The site to be bound mixes acidic and basic side chains with exposed backbone and small hydrophobic patches, spread over helices and loops. An antibody has to cover it without burying charges or polar groups that have no partner. The target is a ribosomal L7Ae/L30e/S12e/Gadd45 family protein from Bacillota, possibly a single domain of it, and the binder is an Fv. Every structure and change in binding described here is computed, and none is measured.

Target sequence: MNDSLLPSIGLARKAGKLILGFDAVSTACKNGTAALVLLSEDLSPKSRKEIVRIAQQYEIRWFDAPFQMGDIDRLLHKRAGILAVSDEGFVRMFLKHLPAHEKEDQTI

Starting Fv: VH: QVQLQESGPGLVKPSETLSLTCSISGVSINWLLNSWIRQSPGKGLEWIGYINGLGSTNYNPSLKSRLTISVDTSKNQFSLKITSVTAADTAVYYCASGPRSNIDAYEYWGQGTPVTVSS VL: EIVLTQSPATLSVSPGGRASLSCRASQSVRDILSWYQQKPGQAPRLVIYGASSRATDISPRFSGSRSGTDFNLTISRMQSGDFAVYFCQQGLDLPLTFGQGTKLEIK

Co-folded model of the target and the binder:
Amino acid sequence: MNDSLLPSIGLARKAGKLILGFDAVSTACKNGTAALVLLSEDLSPKSRKEIVRIAQQYEIRWFDAPFQMGDIDRLLHKRAGILAVSDEGFVRMFLKHLPAHEKEDQTI
Amino acid sequence: QVQLQESGPGLVKPSETLSLTCSISGVSINWLLNSWIRQSPGKGLEWIGYINGLGSTNYNPSLKSRLTISVDTSKNQFSLKITSVTAADTAVYYCASGPRSNIDAYEYWGQGTPVTVSS
Amino acid sequence: EIVLTQSPATLSVSPGGRASLSCRASQSVRDILSWYQQKPGQAPRLVIYGASSRATDISPRFSGSRSGTDFNLTISRMQSGDFAVYFCQQGLDLPLTFGQGTKLEIK
């Protein structure tokens, strides 16, 4: 499953399970639609801070993920730095490709 | 306080359809990942499948051709149907749910409902 | 599918003692492994998730650990309510799978 994150994002889009952009992802966190949030490496610090605050408030798992907004533009023909999925099968697929790392809900 | 309760017939004839409902109180089903899990003597615990509040499902491949799991968010319920049942489907059936933030584990369980498949 | 093998099948421990239960996964499940306690006539109860995080209202006497594909549940200062069957469960790959259980009984 190495180098499978972008193809997996494409599959989630094709299945109608991918949510893109700050406003849509923010709404999905607030109404329970979002199962996982992914943030691009090049997301502005301001946008990152705001979406992380929302994800934390509504207890939605989130990750900084190894992609750029330009990768999403090439893949999906829409530039976005904030993504979410609404399907737990895709959450599991993404978790296999995301690096293990420390988040606010982890100790040590 | 979150509570889950299974309901449905405890006896089902071979070749017929097993049908169960899980009622959830204390939290909106929209915030949960909702599973059916069964336990039989000698076979232990077996995951059947799950559904979220949007109706997205994953099924155990061993049962997939006979399974339907559905959700009714207005009633805060989700349901299980297994068609063409045999004696191998005799088990205690649990509904189990967890917060979507922890999709790896099930924090909330119903008490379980025994289902016997017998002529 | 991922097979979880628990050992021993039965473990006898005196009250006040310490129990160590093992779960081995047939392939990597990362940290996505949970432990459940089940008493006769009751549903399973989540005790550990994420290999080592205690579930809500679970005593610090319960701890979980991971070494590769080997996972352990340790229960210290055993109380009467701790004698039960314990199951591990992996949540990384579908189908989700459970171990066959370890019965923890009074010595």

Numbering runs sequentially along each chain. Binder residues are marked VH or VL, and each candidate is built on and compared with the incumbent, the best design so far.

## Candidate 1: VH W31N, VL I32Q

VH W31, in CDR-H1, rests on target K30, N31 and G32, while VL I32 only grazes target L95. This variant is predicted to bind less tightly than the starting design, which remains the incumbent. VH N31 finds no steady partner, and VL Q32 stays as marginal as before. Loss of the aromatic surface is the likelier cause, though the substitutions are not separated.

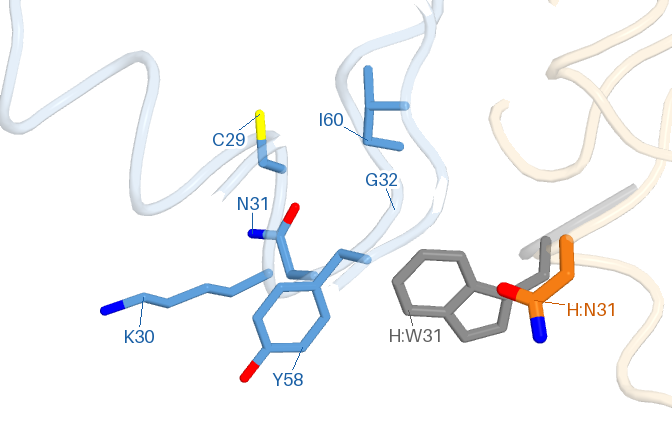
VH W31N near target K30, N31 and G32, with the old side chain gray, the new one orange and the target's residues blue. Dashes in these pictures mark polar contacts in a single prediction; the text counts only contacts that most of the models share.

## Candidate 2: VH N30R/S56T

VH N30 brushes target G32, and VH S56, in CDR-H2, hydrogen-bonds to target K17. With both substitutions, the modelled complex seems more loosely bound, so neither is kept. VH R30 reaches the backbone of target N31, but VH T56 gives up the serine's bond and VH N52 loses its bond to the target S86 backbone. These losses may outweigh the gains.

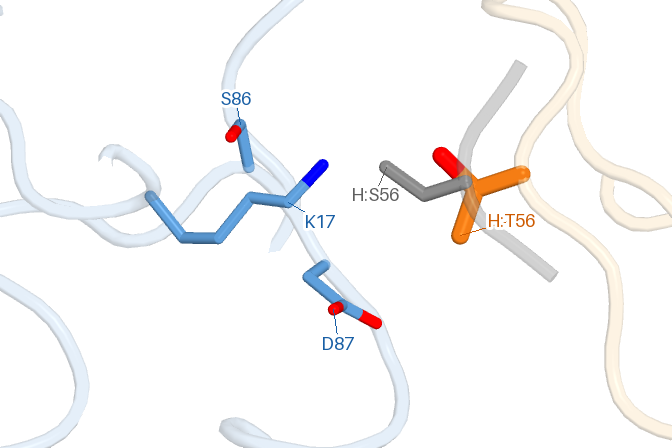
VH S56T beside target K17, S86 and D87.

## Candidate 3: VH W31F/N102W

VH W31 covers target K30 to G32, and VH N102, in CDR-H3, has no steady contact. Given this pair, the Fv is predicted to bind better, and it becomes the incumbent. VH F31 keeps the old contacts and adds target Y58. VH W102 lies against target R61, Q106 and I108 and bonds to the Q106 backbone. Burying this unused surface plausibly helps, although the credit belongs to the pair.

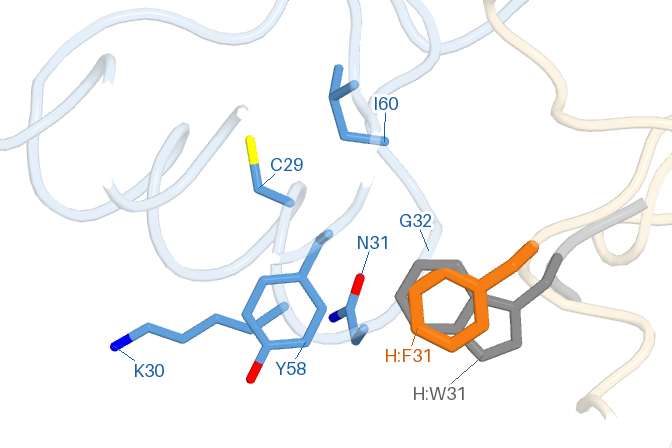
VH W31F among target K30, N31, G32 and Y58.

## Candidate 4: VH I103Q

VH I103 sits against V91, R92 and L95 on a target helix. The substitution is predicted to disfavor complex formation and is dropped. Glutamine leaves the helix for target R61, which VH S101 and W102 no longer hold as before. The largely nonpolar patch probably suits a hydrocarbon side chain better than an amide.

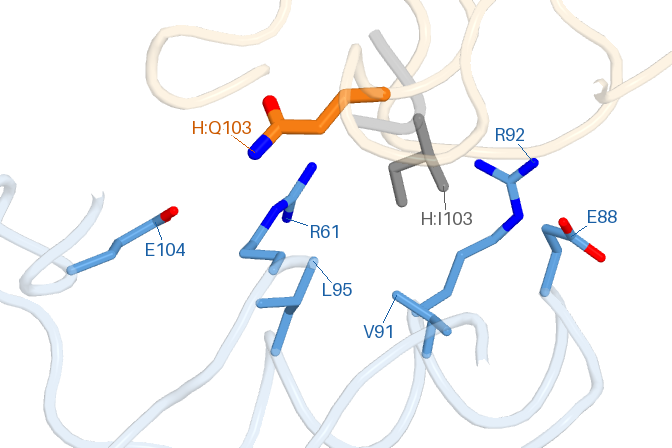
VH I103Q with target R61, V91, R92 and L95.

## Candidate 5: VH E107R

VH E107, near the end of CDR-H3, makes only glancing contact with target I108. The predicted effect of the charge reversal is stronger binding, and the arginine is carried forward. It forms a salt bridge with target E59 and packs against I108. Arginine likely suits both, with a positive tip for the carboxylate and an aliphatic stem for the isoleucine.

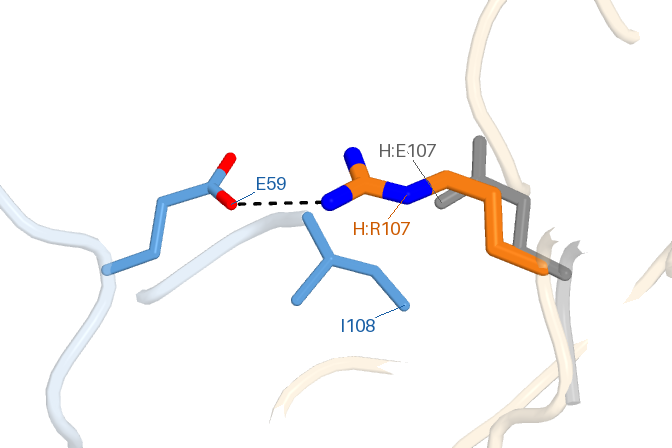
VH E107R near target E59 and I108.

## Candidate 6: VH R107P, VL D31N

VH R107 holds target E59 and I108, while VL D31 skims target A100 and H101. For this variant, predicted binding strength shrinks sharply, and the incumbent stands. Proline has no steady contact, VH W102 slips off target R61 and Q106, and VL N31 remains peripheral. The lost salt bridge and a proline-constrained loop are the likely causes.

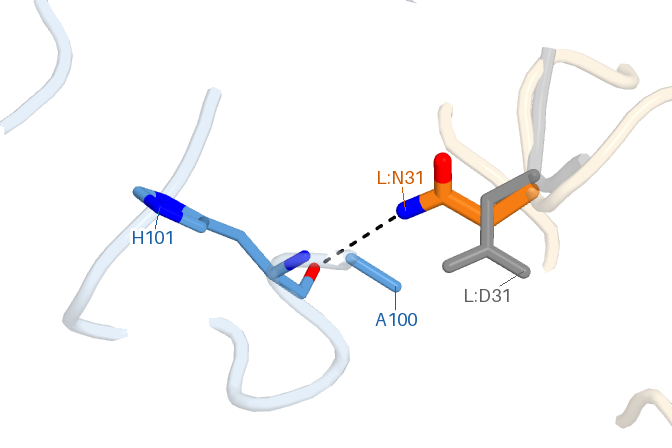
VL D31N beside target A100 and H101.

## Candidate 7: VL R30T

VL R30, in CDR-L1, bonds to the backbone of target L95, K96 and L98. The threonine variant is expected to bind about as tightly as the incumbent, which stays. VL T30 keeps none of these bonds, so the contacts do not explain the tie. Perhaps exposed bonds gain little over those with water.

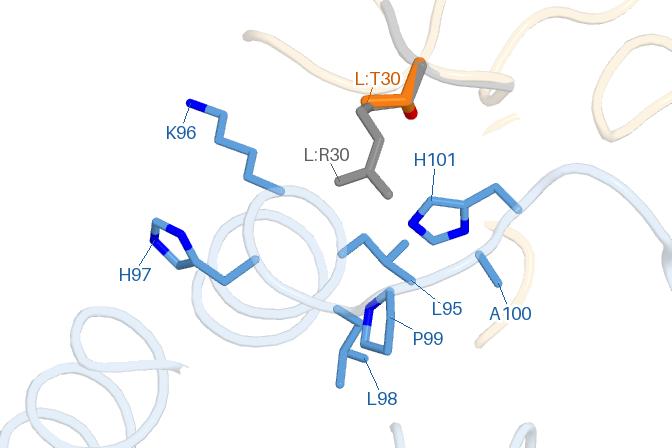
VL R30T near target L95, K96 and L98.

## Candidate 8: VH F31H

VH F31 lies on target K30, N31, G32 and Y58. With histidine, the modelled complex seems just as tightly bound, and phenylalanine is retained. The imidazole covers N31, G32 and Y58 and bonds to the K30 backbone, suggesting that a flat ring matters more here than hydrophobicity.

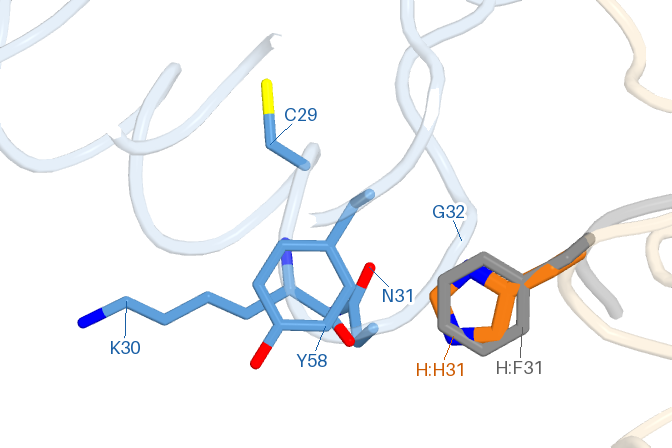
VH F31H among target K30, N31, G32 and Y58.

## Candidate 9: VH S101G/I103P

VH S101 bonds to the backbone of target A35 and R61, and VH I103 now contacts target R92 and L95. With both replaced, the Fv is expected to bind better, making this the new incumbent. Glycine bonds to R61 through its own backbone, and proline preserves the packing on R92 and L95. Glycine may permit a close turn that proline stiffens, but their contributions cannot be separated.

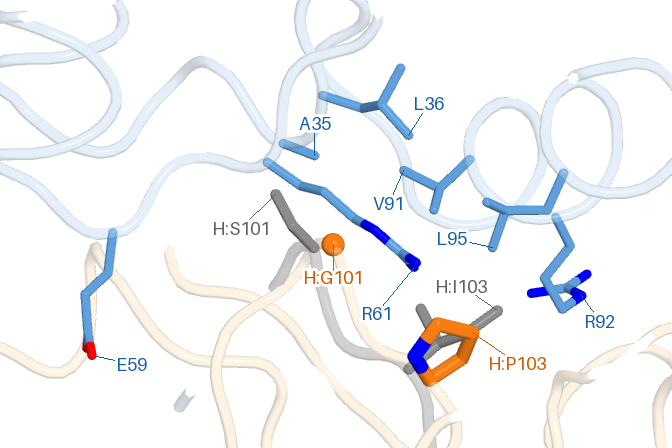
VH S101G/I103P with target A35, R61, R92 and L95.

## Candidate 10: VH G101Y

VH G101 makes a backbone hydrogen bond to target R61. Tyrosine is predicted to disfavor complex formation strongly and is not kept. The ring contacts target I60, R61 and I108, but VH W102 loses target Q106, VH P103 loses L95, and the VH R107 salt bridge breaks. The added bulk apparently pushes the loop out of place.

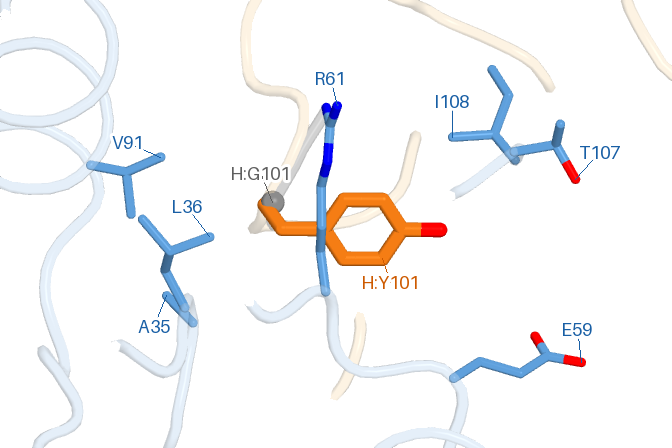
VH G101Y near target E59, R61 and I108.

## Candidate 11: VH R100E

VH R100 forms a salt bridge with target E88, packs against A35, and bonds to the backbone of G32, T33 and S86. What follows from reversing its charge is a large predicted impairment, so arginine stays. Glutamate retains only the A35 contact, and VH N52 also lets go of target E88. A carboxylate is probably repelled by this acid and cannot donate hydrogen bonds to backbone carbonyls.

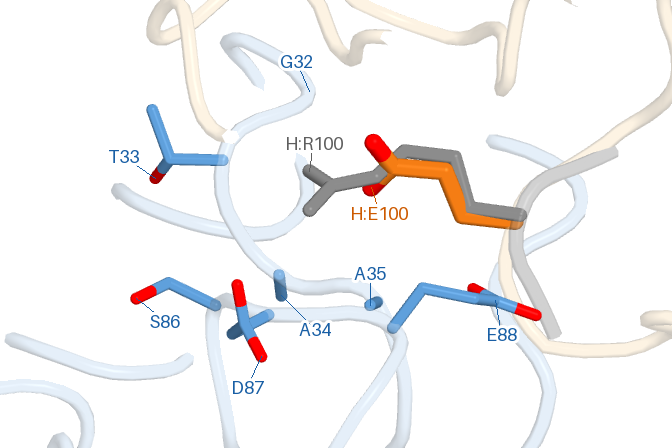
VH R100E among target G32, T33, A35, S86 and E88.

## Candidate 12: VH G101D, VL D31L

VH G101 bonds to target R61, and VL D31 lies at the edge of target A100 and H101. Computed binding strength falls steeply, leaving the incumbent in place. VL L31 reaches target E104, but VH D101 sits close to the like charge of target E59. The pose shifts, and VH R100 loses its bonds to target T33 and S86. Repulsion and crowding at VH 101 are plausible causes, though the leucine may contribute.

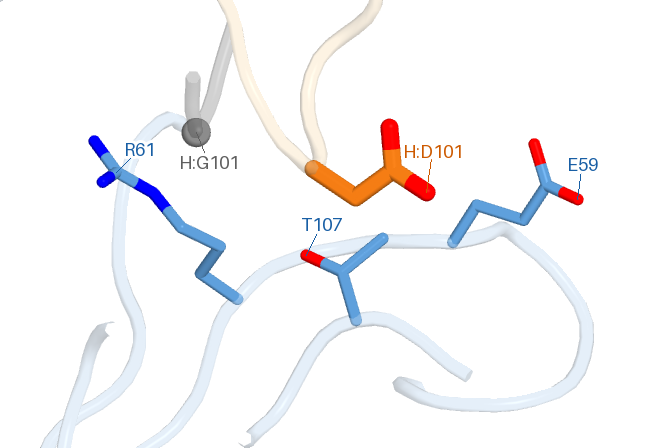
VH G101D near target E59 and R61, with the old binder laid onto the new pose.

## Candidate 13: VH G101L/R107Q

VH G101 engages target R61, while VH R107 engages target E59 and I108. This variant is predicted to bind far less tightly than the incumbent and is set aside. Leucine touches R61 and bonds backbone to backbone with E59, but glutamine has no steady partner. The pose moves, again pulling VH R100 from target T33 and S86. Added bulk, lost charge or both could be responsible.

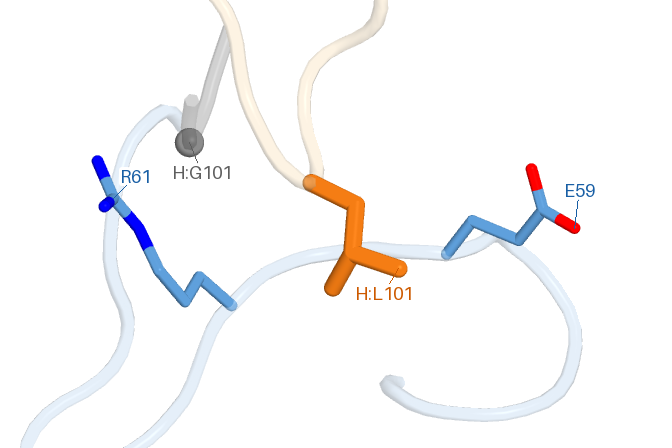
VH G101L near target E59 and R61, with the old binder laid onto the new pose.

## Candidate 14: VH F31W, VL Y49H

VH F31 covers target K30 to G32 and Y58. The framework residue VL Y49 packs on target I108 and bonds to its backbone. The modelled complex seems as tightly bound as before, and the incumbent is unchanged. Tryptophan keeps the packing and adds a bond to the target C29 backbone, while histidine touches I108 without the bond. Both sites appear to accept another ring, unless opposing effects cancel.

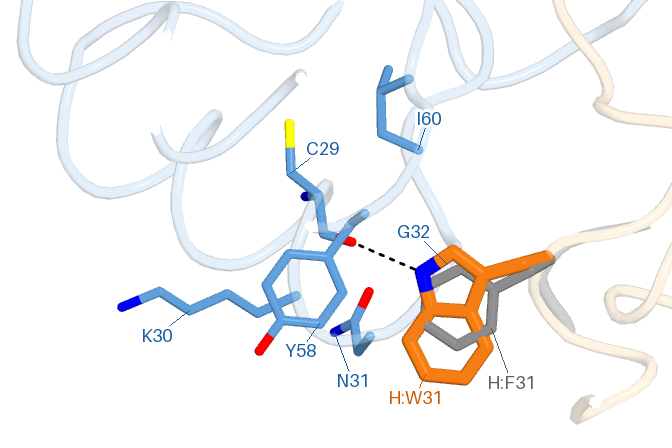
VH F31W among target C29, K30, N31, G32 and Y58.

## Candidate 15: VH L54G

VH L54, in CDR-H2, only brushes target T33 and S86. Given glycine, the Fv is expected to bind no differently, and leucine remains. Glycine makes no steady contact, so the side chain was probably contributing little.

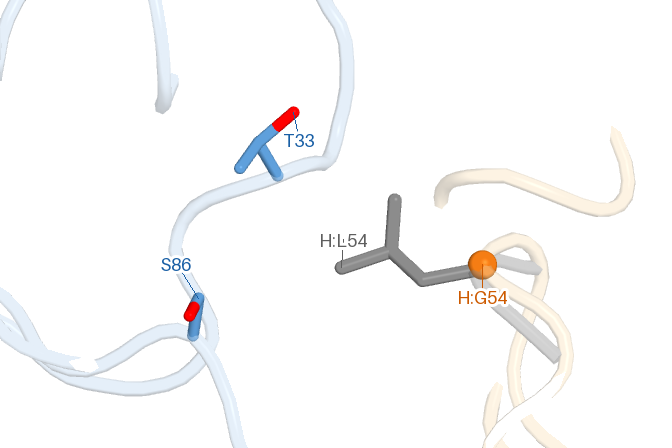
VH L54G beside target T33 and S86.

## Candidate 16: VH R100K, VL Y49I

VH R100 links target E88 with the nearby backbone, and VL Y49 holds target I108. The pair is predicted to leave complex formation about unaffected and is not adopted. Lysine keeps the bond to target G32 and lies against A35 and E88, though without the salt bridge. Isoleucine still packs on I108. Positive charge at VH 100 may matter more than arginine's exact bonding pattern.

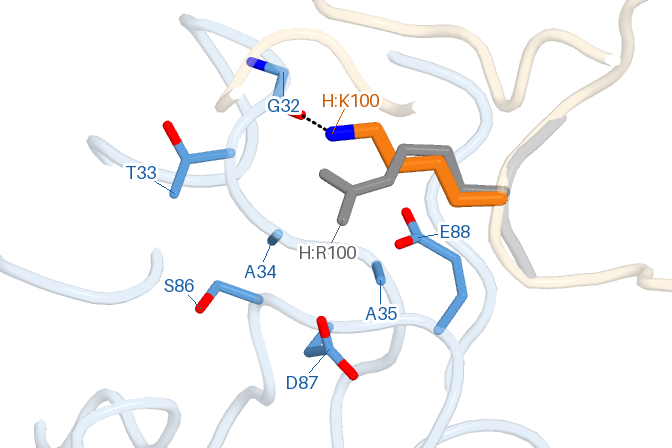
VH R100K among target G32, A35 and E88.

## Candidate 17: VH F31R/W102N

VH F31 lies on target K30 to G32 and Y58, and VH W102 on target R61, Q106 and I108. The computed result is a severe impairment of binding, and the incumbent stands. Arginine bonds to the K30 and Y58 backbone and asparagine to R61, but both areas of ring packing disappear. Hydrogen bonds seem a poor exchange for that buried surface, though either substitution could dominate.

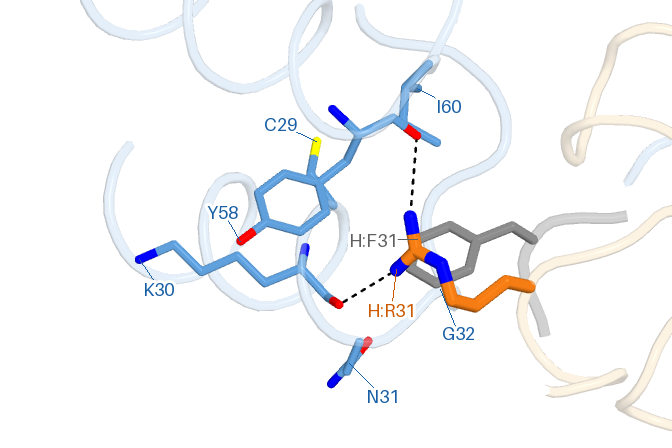
VH F31R among target K30, N31, G32 and Y58.

## The resulting design

The best design is candidate 9, which carries VH W31F/S101G/N102W/I103P/E107R and an unchanged VL. Its interface is modelled with confidence, and it is predicted to bind far better than the start.

Final Fv: VH: QVQLQESGPGLVKPSETLSLTCSISGVSINFLLNSWIRQSPGKGLEWIGYINGLGSTNYNPSLKSRLTISVDTSKNQFSLKITSVTAADTAVYYCASGPRGWPDAYRYWGQGTPVTVSS VL: EIVLTQSPATLSVSPGGRASLSCRASQSVRDILSWYQQKPGQAPRLVIYGASSRATDISPRFSGSRSGTDFNLTISRMQSGDFAVYFCQQGLDLPLTFGQGTKLEIK

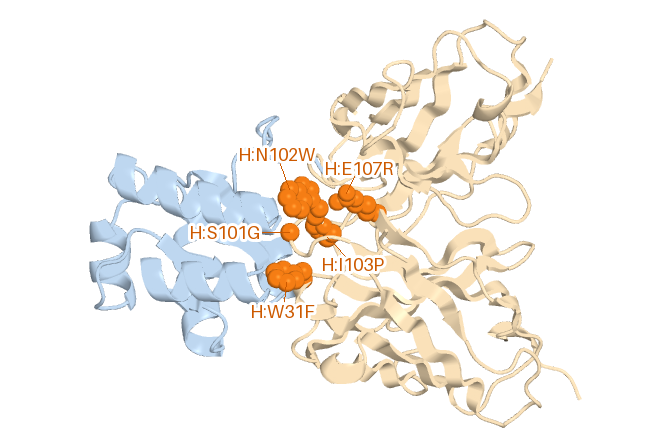
The whole final complex, with the target pale blue, the binder pale orange and the side chains that differ from the start as orange spheres.

## What this target wants

The predictions favor an interface centered on CDR-H3, with positive side chains facing the target's acids: arginine or lysine at VH 100 by target E88, and arginine at VH 107 by target E59. Between them, they favor glycine at VH 101, tryptophan at VH 102 over target R61, Q106 and I108, and a nonpolar residue at VH 103 against target R92 and L95. The tryptophan, and the glycine and proline combination, are supported only by paired substitutions.

In the models, VH 31 does best with a flat ring over target K30 to G32 and Y58, whether phenylalanine, histidine or tryptophan. VH 54, VL 30 and VL 49 tolerate the replacements tried. The predictions argue against acids at VH 100, 101 or 107, bulk at VH 101, glutamine at VH 103, and trading aromatic packing for polar contacts.